Student: The target is cell division protein ZapA from Ligilactobacillus: MDEQVRRFKVEIDGQTYTVIGKHSPEHMKAVVDTVEEQLNQIKEMMPSLSREKAAILIALNAVSDQLDKQAQLNELTAGSAKEQE

The starting minibinder is: SNYTLEELKEELIDSLDYARREVDSGDVDALKIRRKARRATKKAKSFAELIQVIRNLLSDLDKAGSDDPVVFGLMNAALRIYNKAIAQ

The two are predicted to dock like this:
Amino acid sequence: MDEQVRRFKVEIDGQTYTVIGKHSPEHMKAVVDTVEEQLNQIKEMMPSLSREKAAILIALNAVSDQLDKQAQLNELTAGSAKEQE
Amino acid sequence: SNYTLEELKEELIDSLDYARREVDSGDVDALKIRRKARRATKKAKSFAELIQVIRNLLSDLDKAGSDDPVVFGLMNAALRIYNKAIAQ
Repeated sequence: MDEQVRRFKVEIDGQTYTVIGKHSPEHMKAVVDTVEEQLNQIKEMMPSLSREKAAILIALNAVSDQLDKQAQLNELTAGSAKEQE
Repeated sequence: SNYTLEELKEELIDSLDYARREVDSGDVDALKIRRKARRATKKAKSFAELIQVIRNLLSDLDKAGSDDPVVFGLMNAALRIYNKAIAQ
């Protein structure tokens, strides 16, 4: 099966977007569901916050979490390399 | 990712203290909200209590409607700590 570029029509906060990439439909569903969950959390706690600011908060938290997980992966990989002789 | 309650409380207190130094002194509501949250953070004895402190902080800042960039930064920090706390 070739890894071809796909076009996804997704809805986030009532707005439709086109996303293009080599991701599976299952992956894209998980991404969209996760964004919707985080947006709903923000809207529950901060209902007056603009969509723009809410999106920035999501992005900041997602990138911070990504960088933290990358650091953890690097530590685990380095630890495994040290144990192998 | 394992965080202790005290590590998260310290991070929140540091963020609240930074906000005190940097927020416009004319933003009386943000300063009062910050002080209330700091006191409540020190008293929190569980992740559940800390989570509630952060929810109250974010709700209060939202209702106050401050345009101060430092307040947005505090919202960001508080949300990050909240997400760490609920993952425990």

Tutor: All structures and outcomes here are computed predictions, not experimental measurements.

Student: Do tyrosine in place of the binder's Arg55 and methionine in place of Asp62 give the target a stronger partner?

Tutor: No, a far weaker one is predicted, with no reliable pose. In the starting design, our incumbent, Arg55 forms a salt bridge with the target's Glu44. Asp62 hydrogen-bonds to the target's Ser48 side chain and the loop backbone at Ser48 and Leu49. Neither replacement carries the charge suited to those bonds.

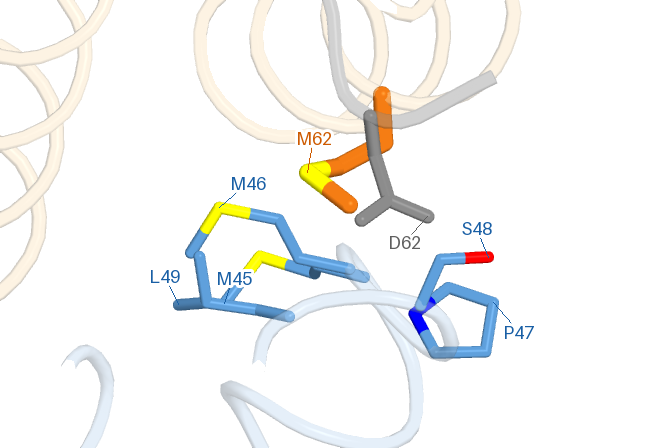
Methionine in place of Asp62 near the target's Ser48 and Leu49, with old side chain gray, new orange and target residues blue. Here and below, any dashes link polar atoms that lie close in one sampled model; the discussion ignores those that don't recur across predictions.

Student: Do leucine in place of Asp62, tryptophan in place of Phe72, and glutamate in place of both Arg80 and Asn83 impair binding?

Tutor: Yes, severely, by prediction, and the pose is uncertain. Leucine's side chain cannot hydrogen-bond to the loop, and tryptophan may crowd Phe72's place against the target's Lys53, Ile56 and Leu57. No single change can be blamed.

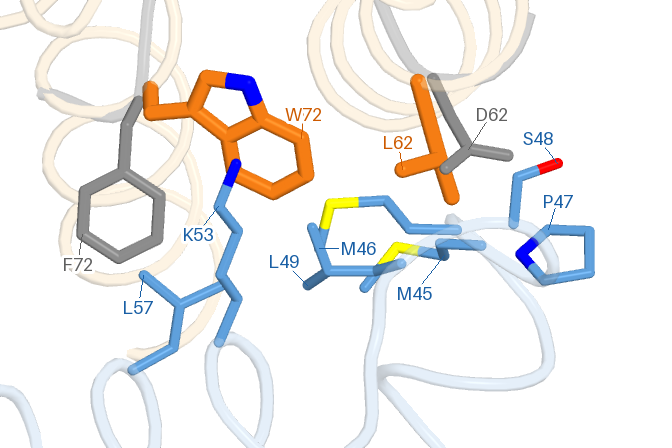
Leucine at 62 and tryptophan at 72, overlaid on the incumbent's pose near the target's Ser48 and Leu57.

Student: Is the binder worse with glutamine in place of Ser1, leucine in place of Asp62, aspartate in place of Leu79 and serine in place of Asn83?

Tutor: Yes, it is modelled as much worse, without a dependable pose. Besides removing Asp62, this puts a charge where Leu79 meets the target's hydrophobic Ile42 and Leu57, which is probably costly.

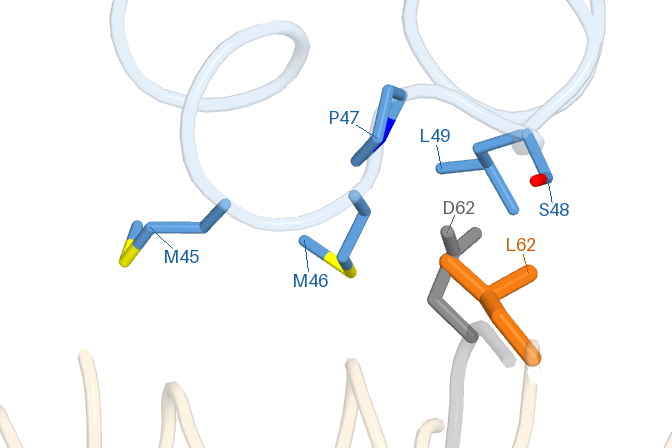
Leucine at 62, overlaid on the incumbent's pose beside the target's Met46 and Ser48.

Student: Do aspartate in place of Asn56 and glutamine in place of Asn83 leave binding intact?

Tutor: Yes, predicted binding is essentially untouched. Binder position 56 makes no lasting contact either way. At 83, a hydrogen bond to the target's Asn61 gives way to one with its Gln41, apparently an even trade. The incumbent stays.

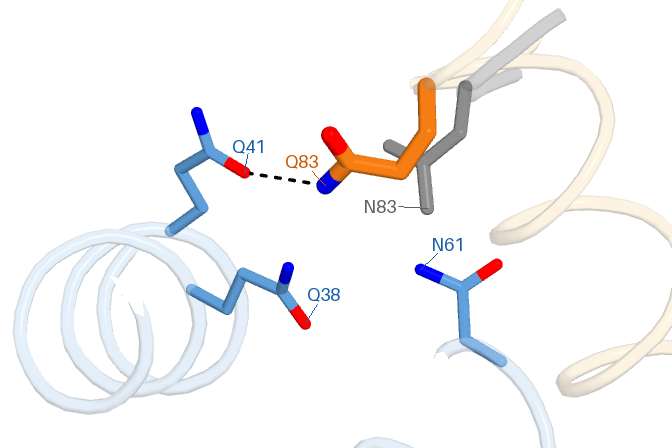
Glutamine at 83 with the target's Gln41 and Asn61.

Student: How does binding shift with glutamate in place of Phe72, glycine in place of Arg80, and lysine in place of both Leu79 and Tyr82?

Tutor: Computed binding falls sharply, and no clear pose emerges. Phe72, Leu79 and Tyr82, on the binder's fourth helix, cover hydrophobic target residues including Leu57, Ile42 and Met45. Charged replacements likely suit that surface poorly.

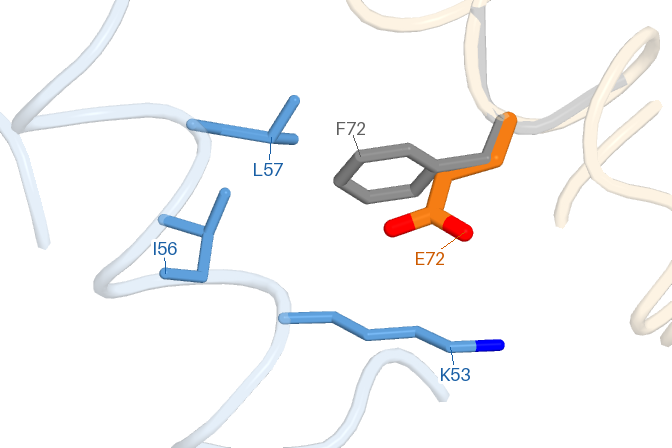
Glutamate at 72, overlaid on the incumbent's pose by the target's Lys53, Ile56 and Leu57.

Student: Are valine in place of Asp62 and leucine in place of Arg80 favourable or unfavourable?

Tutor: Strongly unfavourable in the prediction, with no settled pose. Arg80 only grazes the target's Asn61 and Ser64, so the loss of Asp62's hydrogen bonds is the likelier cause.

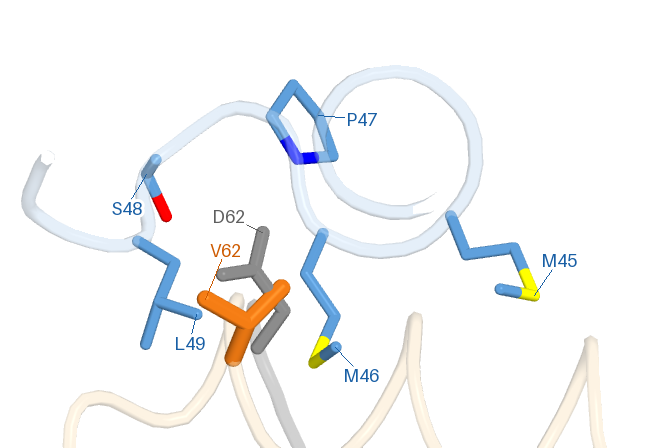
Valine at 62 beside the target's Met46, Ser48 and Leu49.

Student: Do valine in place of Leu58 and methionine in place of Phe72 make a stronger partner?

Tutor: No, a much weaker one is expected. Val58 still meets the target's Met45 and Met46, but Met72 misses its Ile56. The binder's Asn76 also loses the target's Leu60, and Leu79 loses the target's Leu57, suggesting looser packing along the fourth helix.

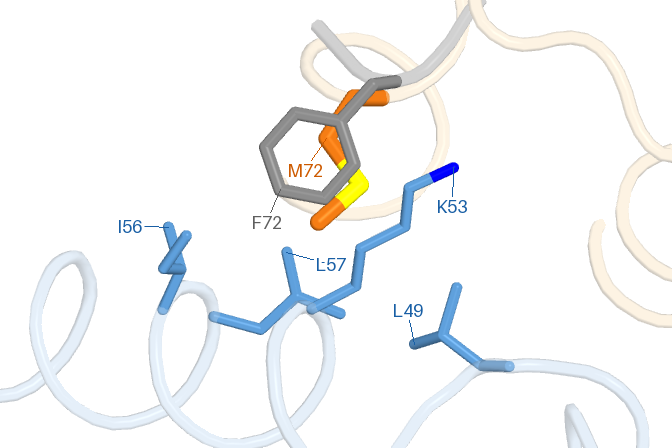
Methionine at 72 with the target's Lys53, Ile56 and Leu57.

Student: Do proline in place of Ser1 and threonine in place of Ser59 impair binding?

Tutor: No, modelled binding is about the same. Pro1 merely brushes the target's Gln72, as serine does. Thr59 adds a hydrogen bond to the target's Met45 backbone without evident benefit, so neither change is kept.

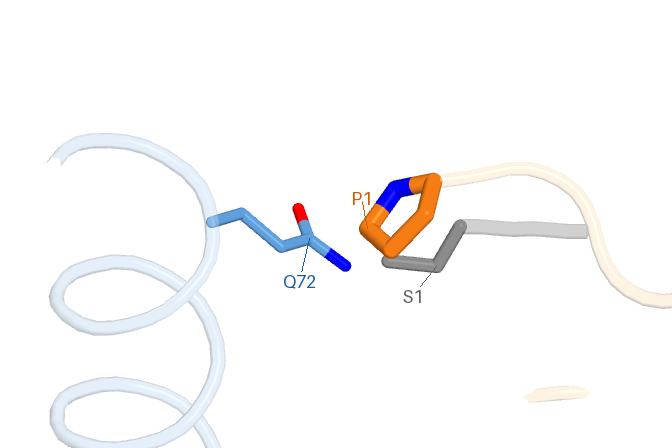
Proline at 1 near the target's Gln72.

Student: Is the binder worse with serine in place of Tyr3, histidine in place of Leu58, glutamate in place of Asp62 and alanine in place of Ile86?

Tutor: Yes, far worse by prediction, with no trustworthy pose. Tyr3 and Ile86 hardly reach the target. Glutamate keeps the charge but may be too long for the loop, while histidine brings polarity against the target's Met45 and Met46.

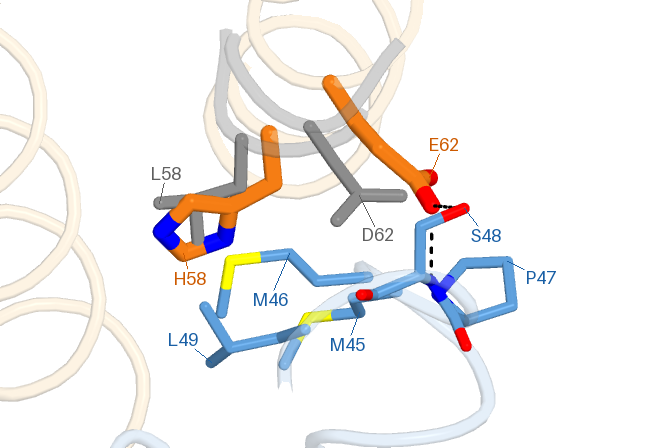
Glutamate at 62 and histidine at 58 near the target's Met45, Met46 and Ser48.

Student: Do methionine in place of Phe72 and alanine in place of Asn76 leave binding intact?

Tutor: Yes, computed binding holds level, and the incumbent stays. Met72 now retains Phe72's contacts. Ala76 trades packing against the target's Leu57 and Leu60 for a backbone hydrogen bond to its Asn61, and the binder's Asp67 gains a salt bridge to the target's Lys53. Methionine can thus be tolerated, casting suspicion on Val58 in the earlier pairing.

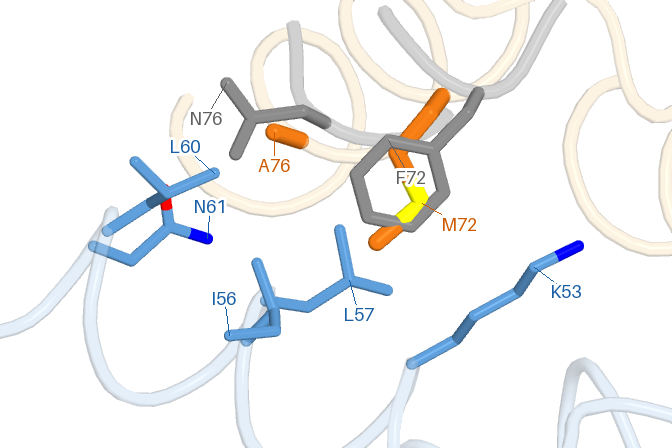
Methionine at 72 and alanine at 76 with the target's Ile56, Leu57 and Asn61.

Student: How does binding shift with leucine in place of Ser1 and glutamate in place of Asn76?

Tutor: It shows no real predicted shift, so neither is kept. Leu1 gains contact with the target's Asp68 and Gln72, while Glu76 rests on its Leu57 and Leu60 as asparagine does. Both positions seem permissive.

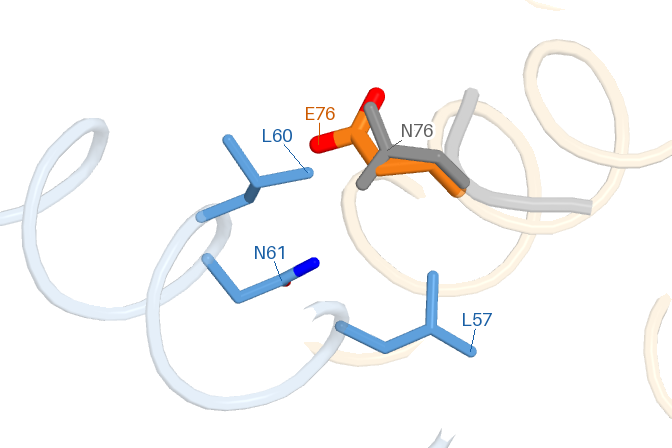
Glutamate at 76 beside the target's Leu57 and Leu60.

Student: Are phenylalanine in place of Asp62 and aspartate in place of Leu79 favourable or unfavourable?

Tutor: Very unfavourable as modelled, with the pose unresolved. A nonpolar ring replaces the loop's hydrogen-bond partner, and a charge replaces the leucine facing the target's Ile42 and Leu57. Either mismatch could suffice.

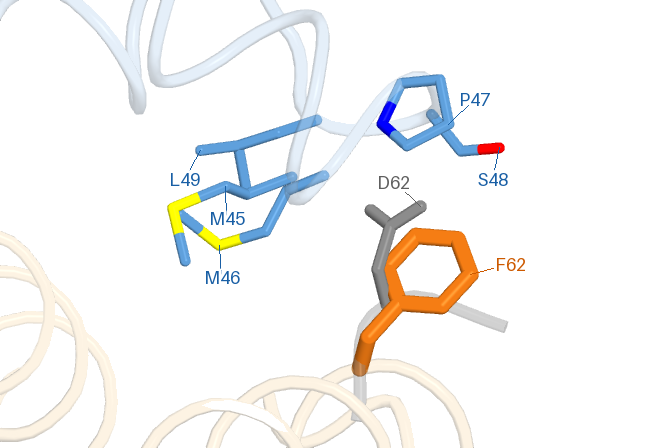
Phenylalanine at 62 near the target's Met46, Ser48 and Leu49.

Student: Do alanine in place of Asp62 and histidine in place of Met75 make a stronger partner?

Tutor: No, a far weaker one is computed, with no convincing pose. Alanine is small, so missing hydrogen bonds seem likelier than crowding at 62. Histidine may also suit the target's Met46 less well than Met75 does.

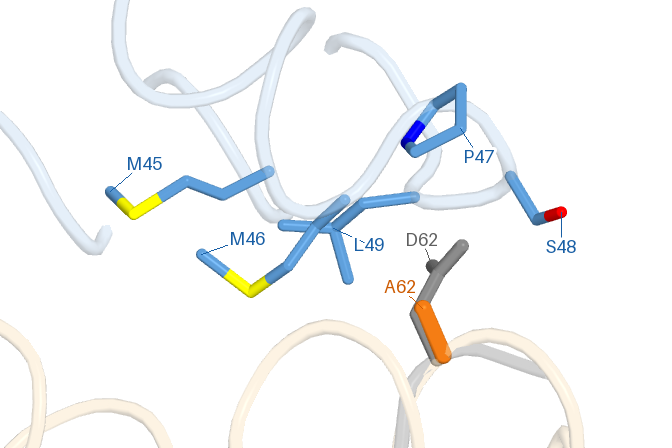
Alanine at 62, overlaid on the incumbent's pose by the target's Ser48 and Leu49.

Student: Do leucine in place of Met75 and glutamate in place of Ile86 impair binding?

Tutor: No, it is predicted to stay level. Leu75 preserves the hydrophobic contact with the target's Met46. Glu86 turns a glancing contact with the target's Gln41 into a hydrogen bond, to no apparent advantage. The incumbent stays.

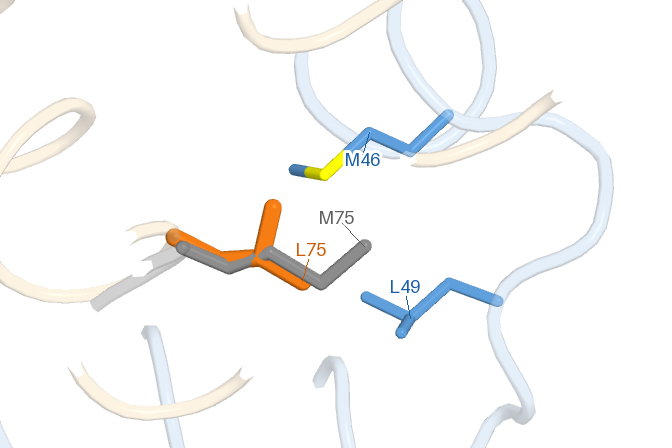
Leucine at 75 with the target's Met46 and Leu49.

Student: Is the binder worse with leucine in place of Asp62 and asparagine in place of Tyr82?

Tutor: Yes, it is expected to bind much worse, and its placement is uncertain. It gives up both the carboxylate that holds the loop and the ring lying on the target's Met45.

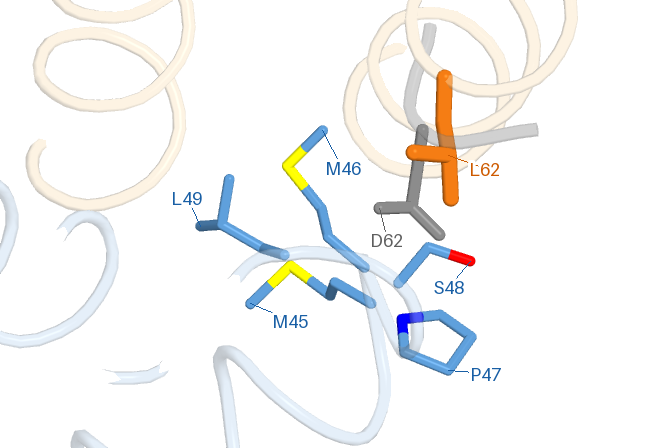
Leucine at 62 near the target's Met46, Ser48 and Leu49.

Student: Do isoleucine in place of Met75 and arginine in place of Asn83 leave binding intact?

Tutor: Yes, and predicted binding improves. Ile75 keeps the target's Met46 and adds its Leu57. Arg83 drops the bond to the target's Asn61 but lies against its Gln38 and hydrogen-bonds to its Gln41. The broader packing may explain the gain, and both changes enter the incumbent.

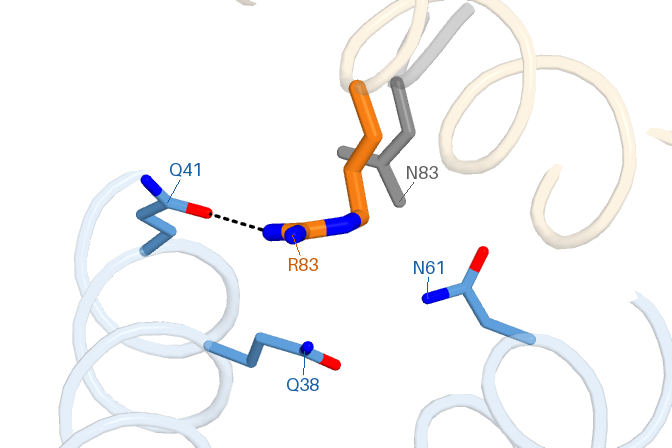
Arginine at 83 with the target's Gln38, Gln41 and Asn61.

Student: How does binding shift with alanine in place of both Lys42 and Asn76?

Tutor: It shifts upward in the prediction, and both are carried forward. The binder's position 42 has no steady contact before or after. Ala76 exchanges packing on the target's Leu57 for a backbone hydrogen bond to its Asn61. That bond also appeared in a neutral design, so contacts don't fully explain the gain.

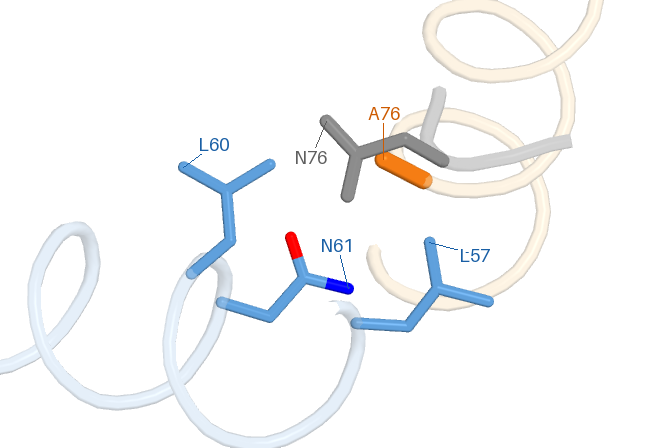
Alanine at 76 near the target's Leu57 and Asn61.

Student: Are phenylalanine in place of Arg55 and aspartate in place of Tyr82 favourable or unfavourable?

Tutor: Heavily unfavourable as computed, with no reliable pose. Phenylalanine cannot form the salt bridge to the target's Glu44, and a small charged aspartate probably cannot replace Tyr82's packing on its Gln41 and Met45.

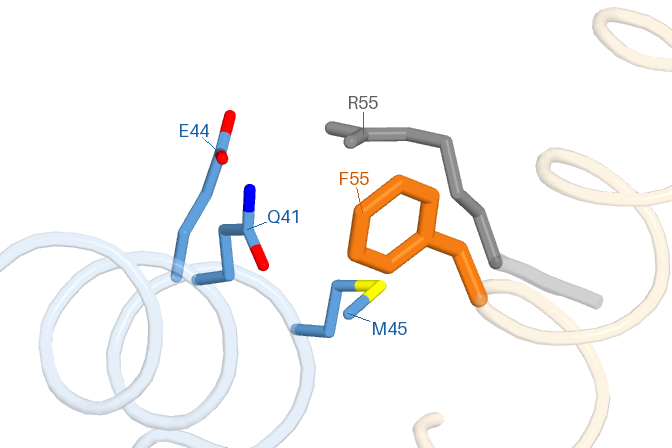
Phenylalanine at 55, overlaid on the incumbent's pose near the target's Glu44 and Met45.

Student: Do methionine in place of Arg55, glycine in place of Ser59, alanine in place of Val70 and tryptophan in place of Arg83 make a stronger partner?

Tutor: Yes, a stronger one is predicted, and all four are kept. Where Arg83 lay against the target's Gln38, Trp83 spans its Gln38, Ile42 and Asn61 and hydrogen-bonds to its Gln41. That broad ring plausibly helps, though no design isolates it. Met55 still meets the target's Met45, while Gly59 and Ala70 make little or no contact. The Glu44 salt bridge and Ala76's hydrogen bond both vanish, so neither seems essential.

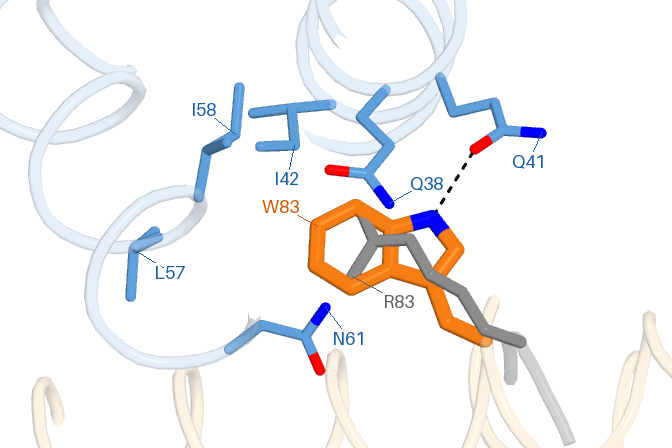
Tryptophan at 83 among the target's Gln38, Gln41, Ile42 and Asn61.

Student: Which design is best overall?

Tutor: This last one, with a confidently modelled interface and predicted binding far better than at the start: SNYTLEELKEELIDSLDYARREVDSGDVDALKIRRKARRATAKAKSFAELIQVIMNLLGDLDKAGSDDPAVFGLIAAALRIYWKAIAQ

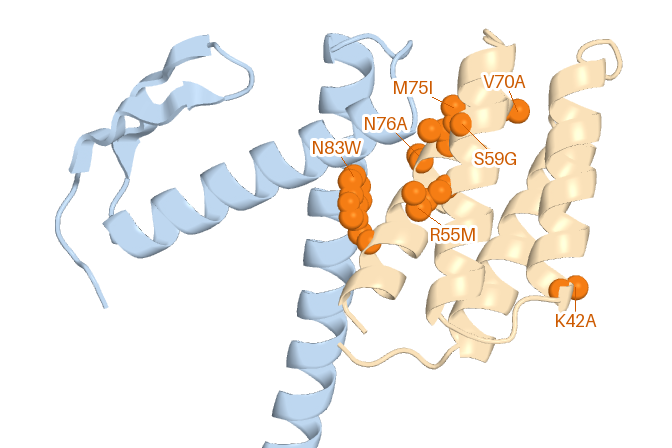
The final complex, with target pale blue, binder pale orange and side chains differing from the start as orange spheres.

Student: What does this target want from a binder?

Tutor: The predictions favor aspartate at binder position 62, hydrogen-bonded to the target's loop at Ser48 and Leu49. Every design replacing it fares far worse, even with glutamate, though each carries other changes too.

They also favor hydrophobic cover: Leu58 and Tyr82 on the target's Met45, Ile75 on its Met46 and Leu57, Leu79 on its Ile42 and Leu57, and phenylalanine, or possibly methionine, at 72 on its Ile56 and Leu57. The best design adds tryptophan at 83, combining packing with a hydrogen bond, alongside methionine at 55 and a small alanine at 76.

They argue against charged or small polar side chains at 72, 79 and 82, and more tentatively against valine or histidine at 58, histidine at 75 and aromatic rings at 55. Extra contacts from binder positions 1, 59 and 86 bring no clear predicted benefit.